How can a binder grip a surface where greasy side chains lie among charged ones? It must cover the hydrocarbon without leaving buried charges short of partners. That is the problem posed by this site on a colicin D immunity protein domain-containing protein from a Deltaproteobacteria bacterium. The binder is a nanobody.

Target: MTKRQKECLREYITLLRDFVAGKIDSAAFETSYLKKFKTEETELPEFAFLALDRLFADVDAYCGDINLRPSTLDGIGDEELRTSAKRALSQLAQIA

Starting nanobody: QVQLQESGGGLVQAGGSLRLSCAASGTGYVISIMGWYRQAPGKERELVASIRRDGRAGYADSVKGRFTISRDNAKNTVYLQMNSLKPEDTAVYYCAVSAALGYRLGSYYEYWGQGTQVTVSS

This is the structural model for those sequences.
Amino acid sequence: MTKRQKECLREYITLLRDFVAGKIDSAAFETSYLKKFKTEETELPEFAFLALDRLFADVDAYCGDINLRPSTLDGIGDEELRTSAKRALSQLAQIA
Amino acid sequence: QVQLQESGGGLVQAGGSLRLSCAASGTGYVISIMGWYRQAPGKERELVASIRRDGRAGYADSVKGRFTISRDNAKNTVYLQMNSLKPEDTAVYYCAVSAALGYRLGSYYEYWGQGTQVTVSS
């Protein structure tokens, strides 16, 4: 991985750790994650892209993104979102 | 650009079944969420069903228990099995996907098919 890719992943890992640890709540996590995700210009390794994309689907199911797109109709709660964040963190931490 | 091609629409009697298919194509794109919308004459377009890459699906209340969404990630194809069809299901059905170019998370956009007509006769 390049230095830019490593720094990008560390930023996601920091956000995920803060949420999983309860330092930020689900609403703050959702806002920060969507902002970082939607503005992400770094081309990531496939494994990292897929992990963060899977997490994005759960964040979208939690809040309902305002952009026109397919989304899940069944919402998820705080516990489901935290479980999804833990999974993404585990996948990313193995490489970082 | 991602291109979507719907197929499987048509005319069917009430109580019958149809299966819609939608194939997504686009070099260098990763397809995330796939879904079906419908629009009846004089009505707003509504989400019918959606499915994530991991297979988790969601349904509008009006179709729960009658419609089943599925996807084949290897073919980037989404399916809608529609059973116990009612005249109220008559609409143009649109395939829609969220897709990214390459492995850039910020490149996600919504792409729409041309639509396929489903007509359910009494």

Numbering runs sequentially along each chain, not by an antibody scheme. The target offers helical F37 and F49, acidic D53 and D58, and a loop carrying E40, E41 and E43. All structures and outcomes here are model predictions; none comes from experiment. Each trial alters the incumbent, the best design so far, and substitutions always refer to the nanobody.

Trial 1. What do S32H, S50T, R53N and R56Y do together? In CDR1, S32 hydrogen-bonds to target D53. In CDR2, R56 forms a salt bridge with target D58, while S50 and R53 only graze the surface.

Result: Predicted affinity falls sharply, and the model cannot place the nanobody reliably. Disturbing two polar links may be responsible, but no single substitution can be blamed.

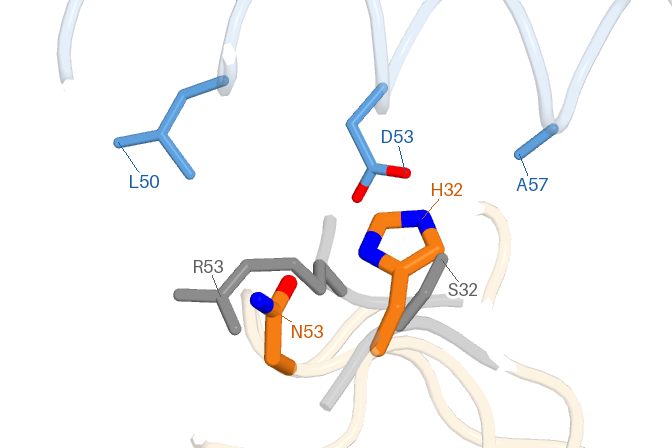
S32H and R53N near L50, D53 and A57, with old side chains gray, new ones orange and target residues blue. These views use one predicted model apiece and draw its polar contacts as dashes; the text follows the consensus of the predictions, so the two can differ.

Trial 2. What about S32Y with S50T, replacing the serine bonded to target D53 and the one brushing L73?

Result: A large predicted loss, again without a dependable pose. Tyrosine may be too long to use its hydroxyl as serine does, though S50T could contribute.

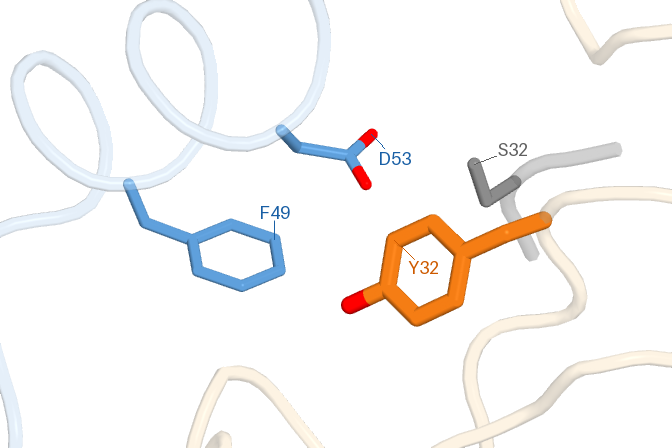
S32Y near target F49 and D53.

Trial 3. CDR3 residue A100 rests against target F49. How does A100K fare?

Result: It scores far below the incumbent, and the binding position becomes uncertain. A long, charged side chain probably fits poorly where a methyl group meets an aromatic ring.

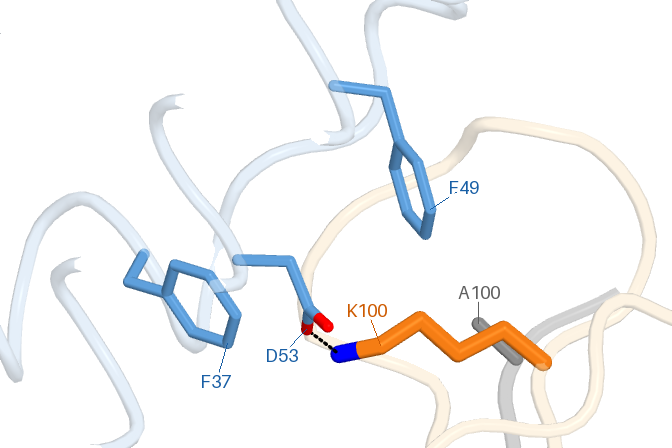
A100K near target F37, F49 and D53.

Trial 4. L105 in CDR3 nestles among target F37, E40, L44, F49 and L52. What does L105N do?

Result: It is expected to reduce affinity greatly, and no trustworthy pose emerges. Asparagine is near leucine in size, but its amide likely finds few partners in this mostly greasy pocket.

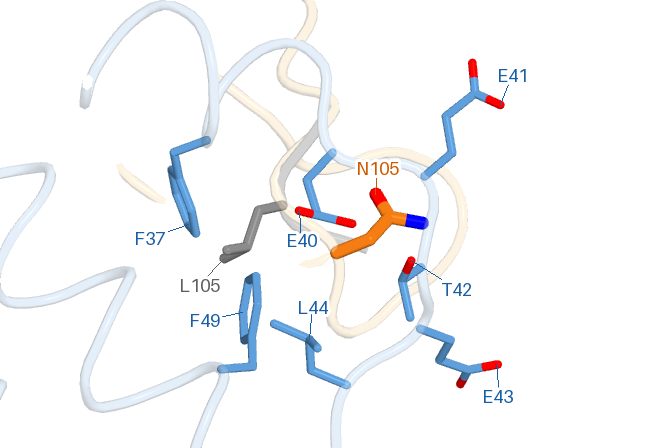
L105N amid target F37, E40, L44 and F49.

Trial 5. I33 in CDR1 has no persistent target contact. What follows from I33P?

Result: Predicted affinity falls. Proline makes no steady contact either, so contacts offer no explanation; its ring may constrain the backbone unfavorably.

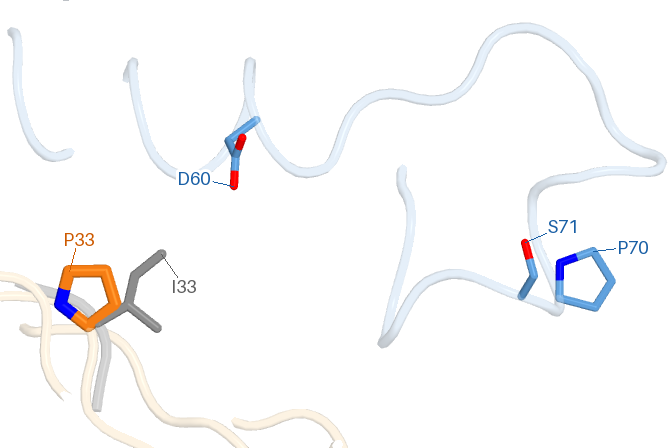
I33P with target D60, P70 and S71.

Trial 6. How do V97Y and Y103T fare in CDR3? V97 has no steady target contact. Y103 lies against target E46 and F49, hydrogen-bonds to E46 and pairs backbones with L44.

Result: A large predicted loss, with no reliable placement. Threonine probably cannot match tyrosine's reach, although the bulk added at 97 may also matter.

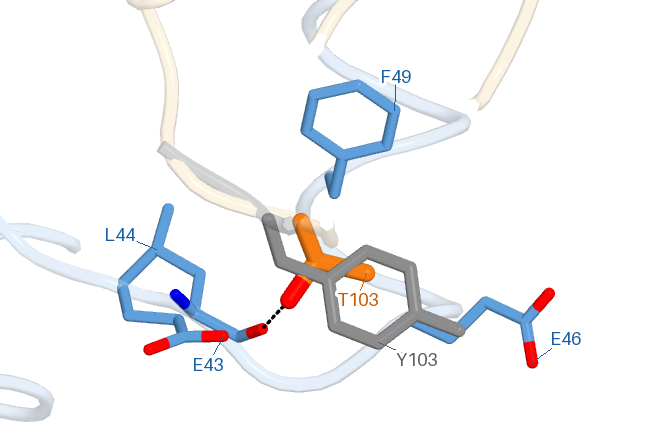
Y103T near target E43, L44, E46 and F49.

Trial 7. V30 in CDR1 touches target F49, and E110 in CDR3 has no lasting contact. What happens with V30P and E110D?

Result: Predicted affinity drops steeply, and the pose is unresolved. Proline might distort CDR1, but the two effects cannot be separated.

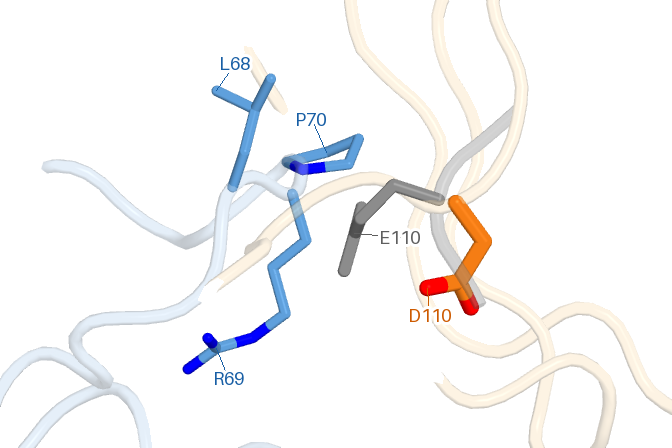
E110D, laid onto the earlier design's pose, near target L68, R69 and P70.

Trial 8. What of S50L, Y59T, R104Y and L105F? S50 and Y59 skim target L73, R104 lies against E41 and E43, and L105 occupies the pocket by F37.

Result: The variant scores far below the incumbent. L50 now leans on target L73, T59 grazes T72 and L73, and Y104 meets E40 and E41. F105 trades L44 for D53, against which binder Y108 stops packing. Crowding is plausible, as is the cost of removing a positive charge beside glutamates.

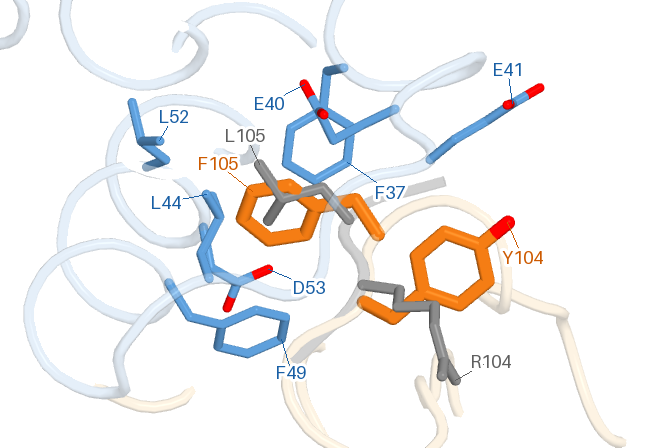
L105F and R104Y among target F37, E40, E41, F49 and D53.

Trial 9. G58 in CDR2 barely reaches target L73, while Y103 engages L44, E46 and F49. What do G58F and Y103I bring?

Result: They are expected to reduce affinity markedly and leave the pose uncertain. Isoleucine lacks tyrosine's ring and hydroxyl, but phenylalanine might also clash.

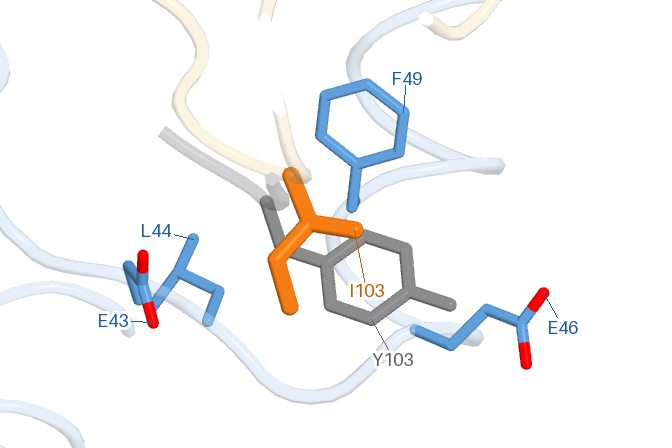
Y103I near target E43, L44, E46 and F49.

Trial 10. Y108 in CDR3 contacts target F37, F49 and D53, hydrogen-bonding to the last. How does Y108R compare?

Result: A predicted gain, making this the incumbent. Arginine gives up F49, keeps F37 and forms a salt bridge with D53. It likely suits this boundary because its hydrocarbon stem can cover a ring while its charged tip pairs with an acid.

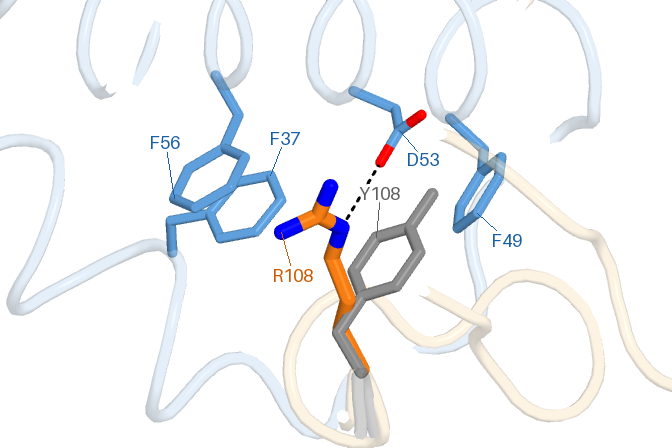
Y108R near target F37, F49, D53 and F56.

Trial 11. G106 pairs backbones with target E40, and Y109, also in CDR3, has no steady contact. What comes of G106S and Y109E?

Result: Predicted affinity rises, and both are carried forward. S106 keeps the backbone pairing, touches target T39 and E40, and adds hydrogen bonds to E41 and the E40 backbone. Binder R104 leaves E43 and forms a salt bridge with E41, while Y103 bonds to E43. E109 makes no steady contact, so serine is the likelier contributor, though it is not tested alone.

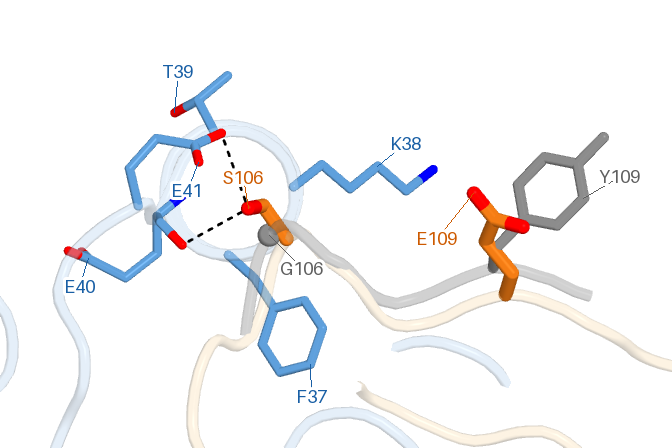
G106S and Y109E, with target T39, E40 and E41.

Trial 12. What do R53M, G102V, R104F and S106H do? Binder R53 grazes target L50, G102 in CDR3 grazes E43 and F49, and R104 and S106 hold the acidic loop.

Result: A large predicted loss. M53 lacks steady contacts, V102 meets target F49 and F104 meets E43. H106 keeps only one hydrogen bond, to E40. The salt bridges to E41 and D58 disappear, as do Y103's bonds to E43 and E46, suggesting that new packing cannot repay the polar losses.

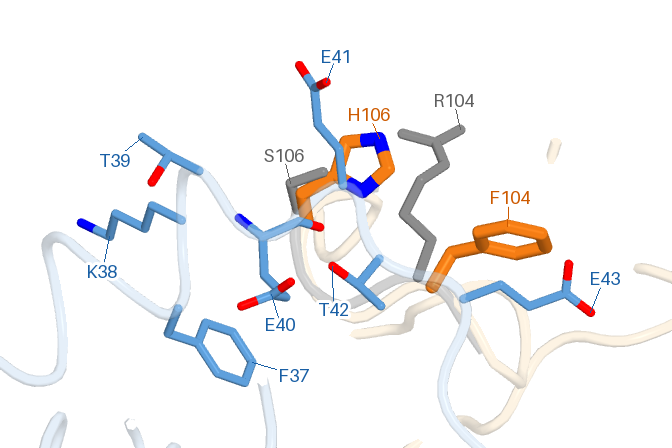
S106H and R104F beside target E40, E41 and E43.

Trial 13. S32 still hydrogen-bonds to target D53. What does one extra methyl group, S32T, do?

Result: It is expected to reduce affinity. Threonine presses against target F49 and D53 without the hydrogen bond, hinting that space is tight.

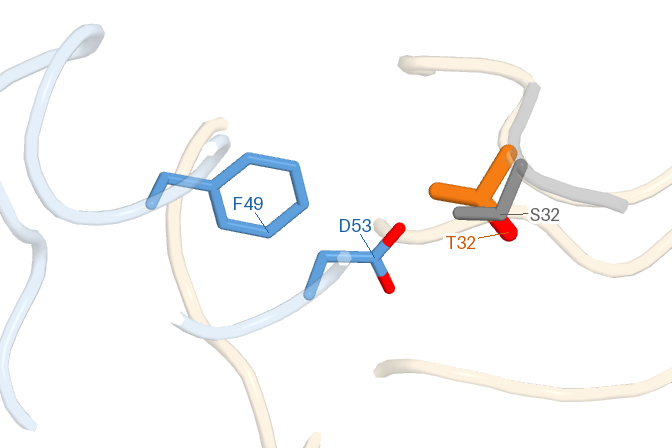
S32T near target F49 and D53.

Trial 14. How do R56K, Y103N, L105G and R108A fare? R56 pairs with target D58 but sits near the like charge of R54. Y103 and L105 cover the F49 region, and R108 touches F37 and F56 while pairing with D53.

Result: The variant scores below the incumbent. K56 and A108 lose steady contact, G105 only skims its pocket, and R104 loses its salt bridge. N103 still bonds to target L44 and touches E46 and F49, which may limit the cost of shrinking these side chains.

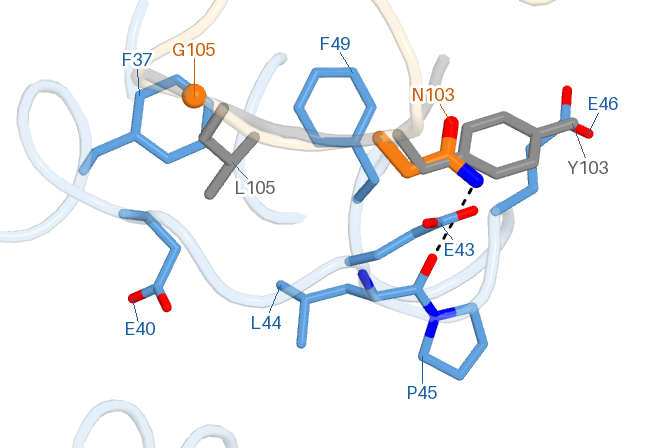
Y103N and L105G near target F37, L44, E46 and F49.

Trial 15. What if S32T accompanies G102V, changing the serine bonded to target D53 and the glycine skimming E43 and F49?

Result: Predicted affinity falls a long way. T32 keeps the hydrogen bond here, so losing it cannot be threonine's whole story. V102 contacts target E46 and F49, binder R56 swaps D58 for E80, and Y103 loses its bond to E43. As S32T alone costs less, valine appears to add strain in this setting.

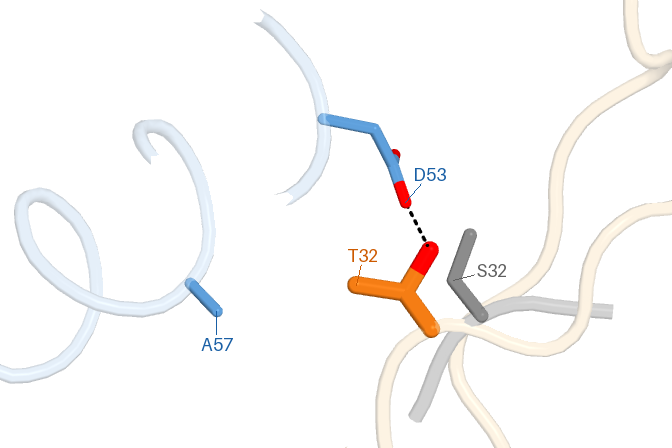
S32T near target D53 and A57.

Trial 16. What about R56I, Y59L, G102V and L105P? R56 lies by target R54 and D58, Y59 brushes T72 and L73, G102 brushes E43 and F49, and L105 fills its pocket.

Result: Together they are expected to enhance affinity, and all pass into the new incumbent. The pose shifts. P105 retains target F37, E40, L44 and F49, V102 settles against E43, and L59 grazes L73. I56 has no steady contact, shedding both a salt bridge and a repulsion, although binder R52 now nears target R54. R104 loses its E41 bridge and touches E43. Proline may stiffen CDR3 while staying nonpolar, and the shift may accommodate valine, but credit belongs to the set.

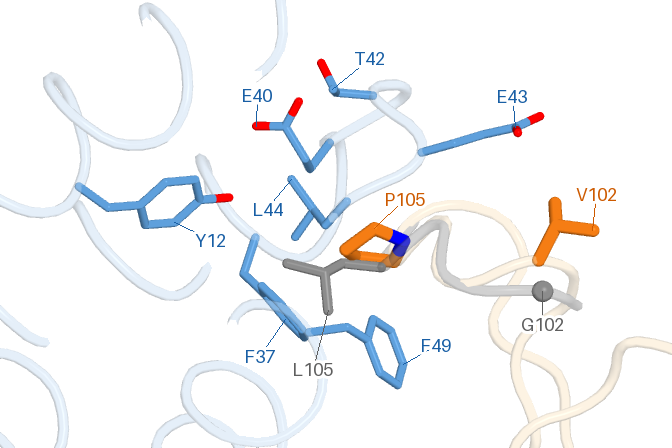
L105P and G102V near target F37, E43, L44 and F49.

Trial 17. Binder I33 now rests on target L68, P70 and T72. What does I33S do?

Result: A large predicted loss. Serine makes no steady contact, and V102 comes away from target E43. Isoleucine apparently supplies useful nonpolar bulk here and, given trial 5, may also support its own loop.

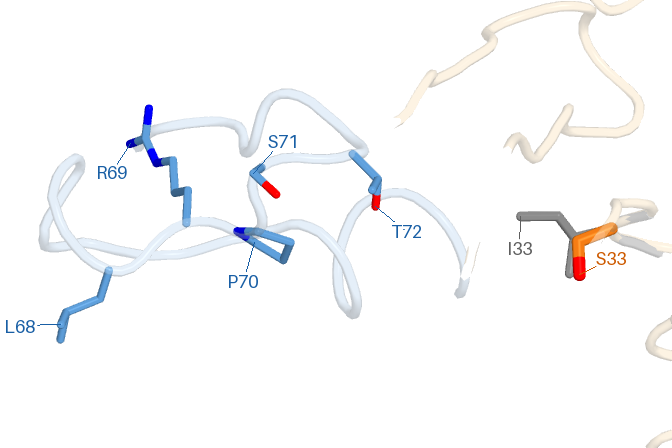
I33S beside target L68, P70 and T72.

Trial 18. How do Y29S, R53G, S106G and E110D fare? Y29 in CDR1 has no steady contact, R53 grazes target L50, S106 holds T39 and E40, and E110 lies against R69.

Result: The variant scores far below the incumbent. G106 keeps only the backbone pairing with target E40, D110 merely brushes L68, and S29 and G53 lack steady contacts. R104 loses a salt bridge with E43. A looser hold on both target loops is plausible, but the blame cannot be apportioned.

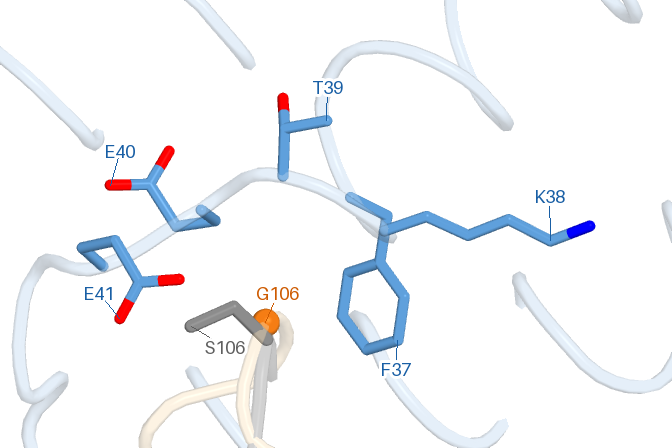
S106G beside target T39, E40 and E41.

The best design comes from trial 16. It carries R56I, Y59L, G102V, L105P, G106S, Y108R and Y109E, and has a confidently modelled interface and far higher predicted affinity than the start.

Final nanobody: QVQLQESGGGLVQAGGSLRLSCAASGTGYVISIMGWYRQAPGKERELVASIRRDGIAGLADSVKGRFTISRDNAKNTVYLQMNSLKPEDTAVYYCAVSAALVYRPSSREEYWGQGTQVTVSS

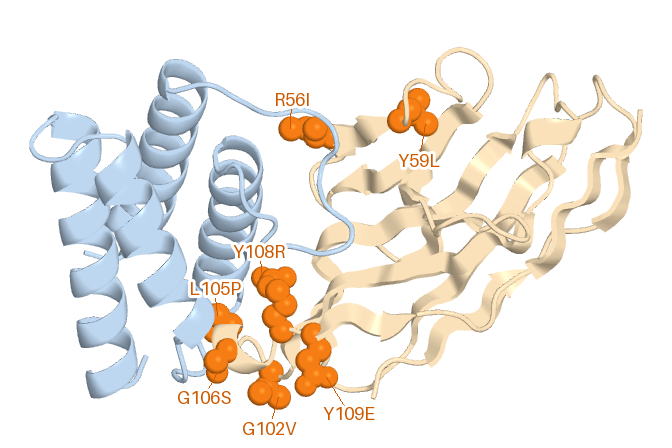
The final complex, with the target pale blue, the binder pale orange and side chains that differ from the start as orange spheres.

What does this target want? The predictions favor compact nonpolar cover around its F37, L44 and F49: proline or leucine at binder position 105, alanine at 100 and valine at 30, with tyrosine at 103 also bonding to E46. For target D53 they favor serine at 32 and arginine at 108, the only substitution to give a predicted gain alone.

Along the target's acidic loop, the favored design has arginine at 104, serine at 106 and backbone pairing with E40 and L44. Binder R52 and D54 match the charges of target D58 and R54, while I33 covers the loop around P70.

The predictions argue against enlarging 32, lysine at 100, asparagine at 105, and proline or serine at 33. Valine at 102 appears in both predicted losses and a predicted gain, so it should be judged together with its neighbors.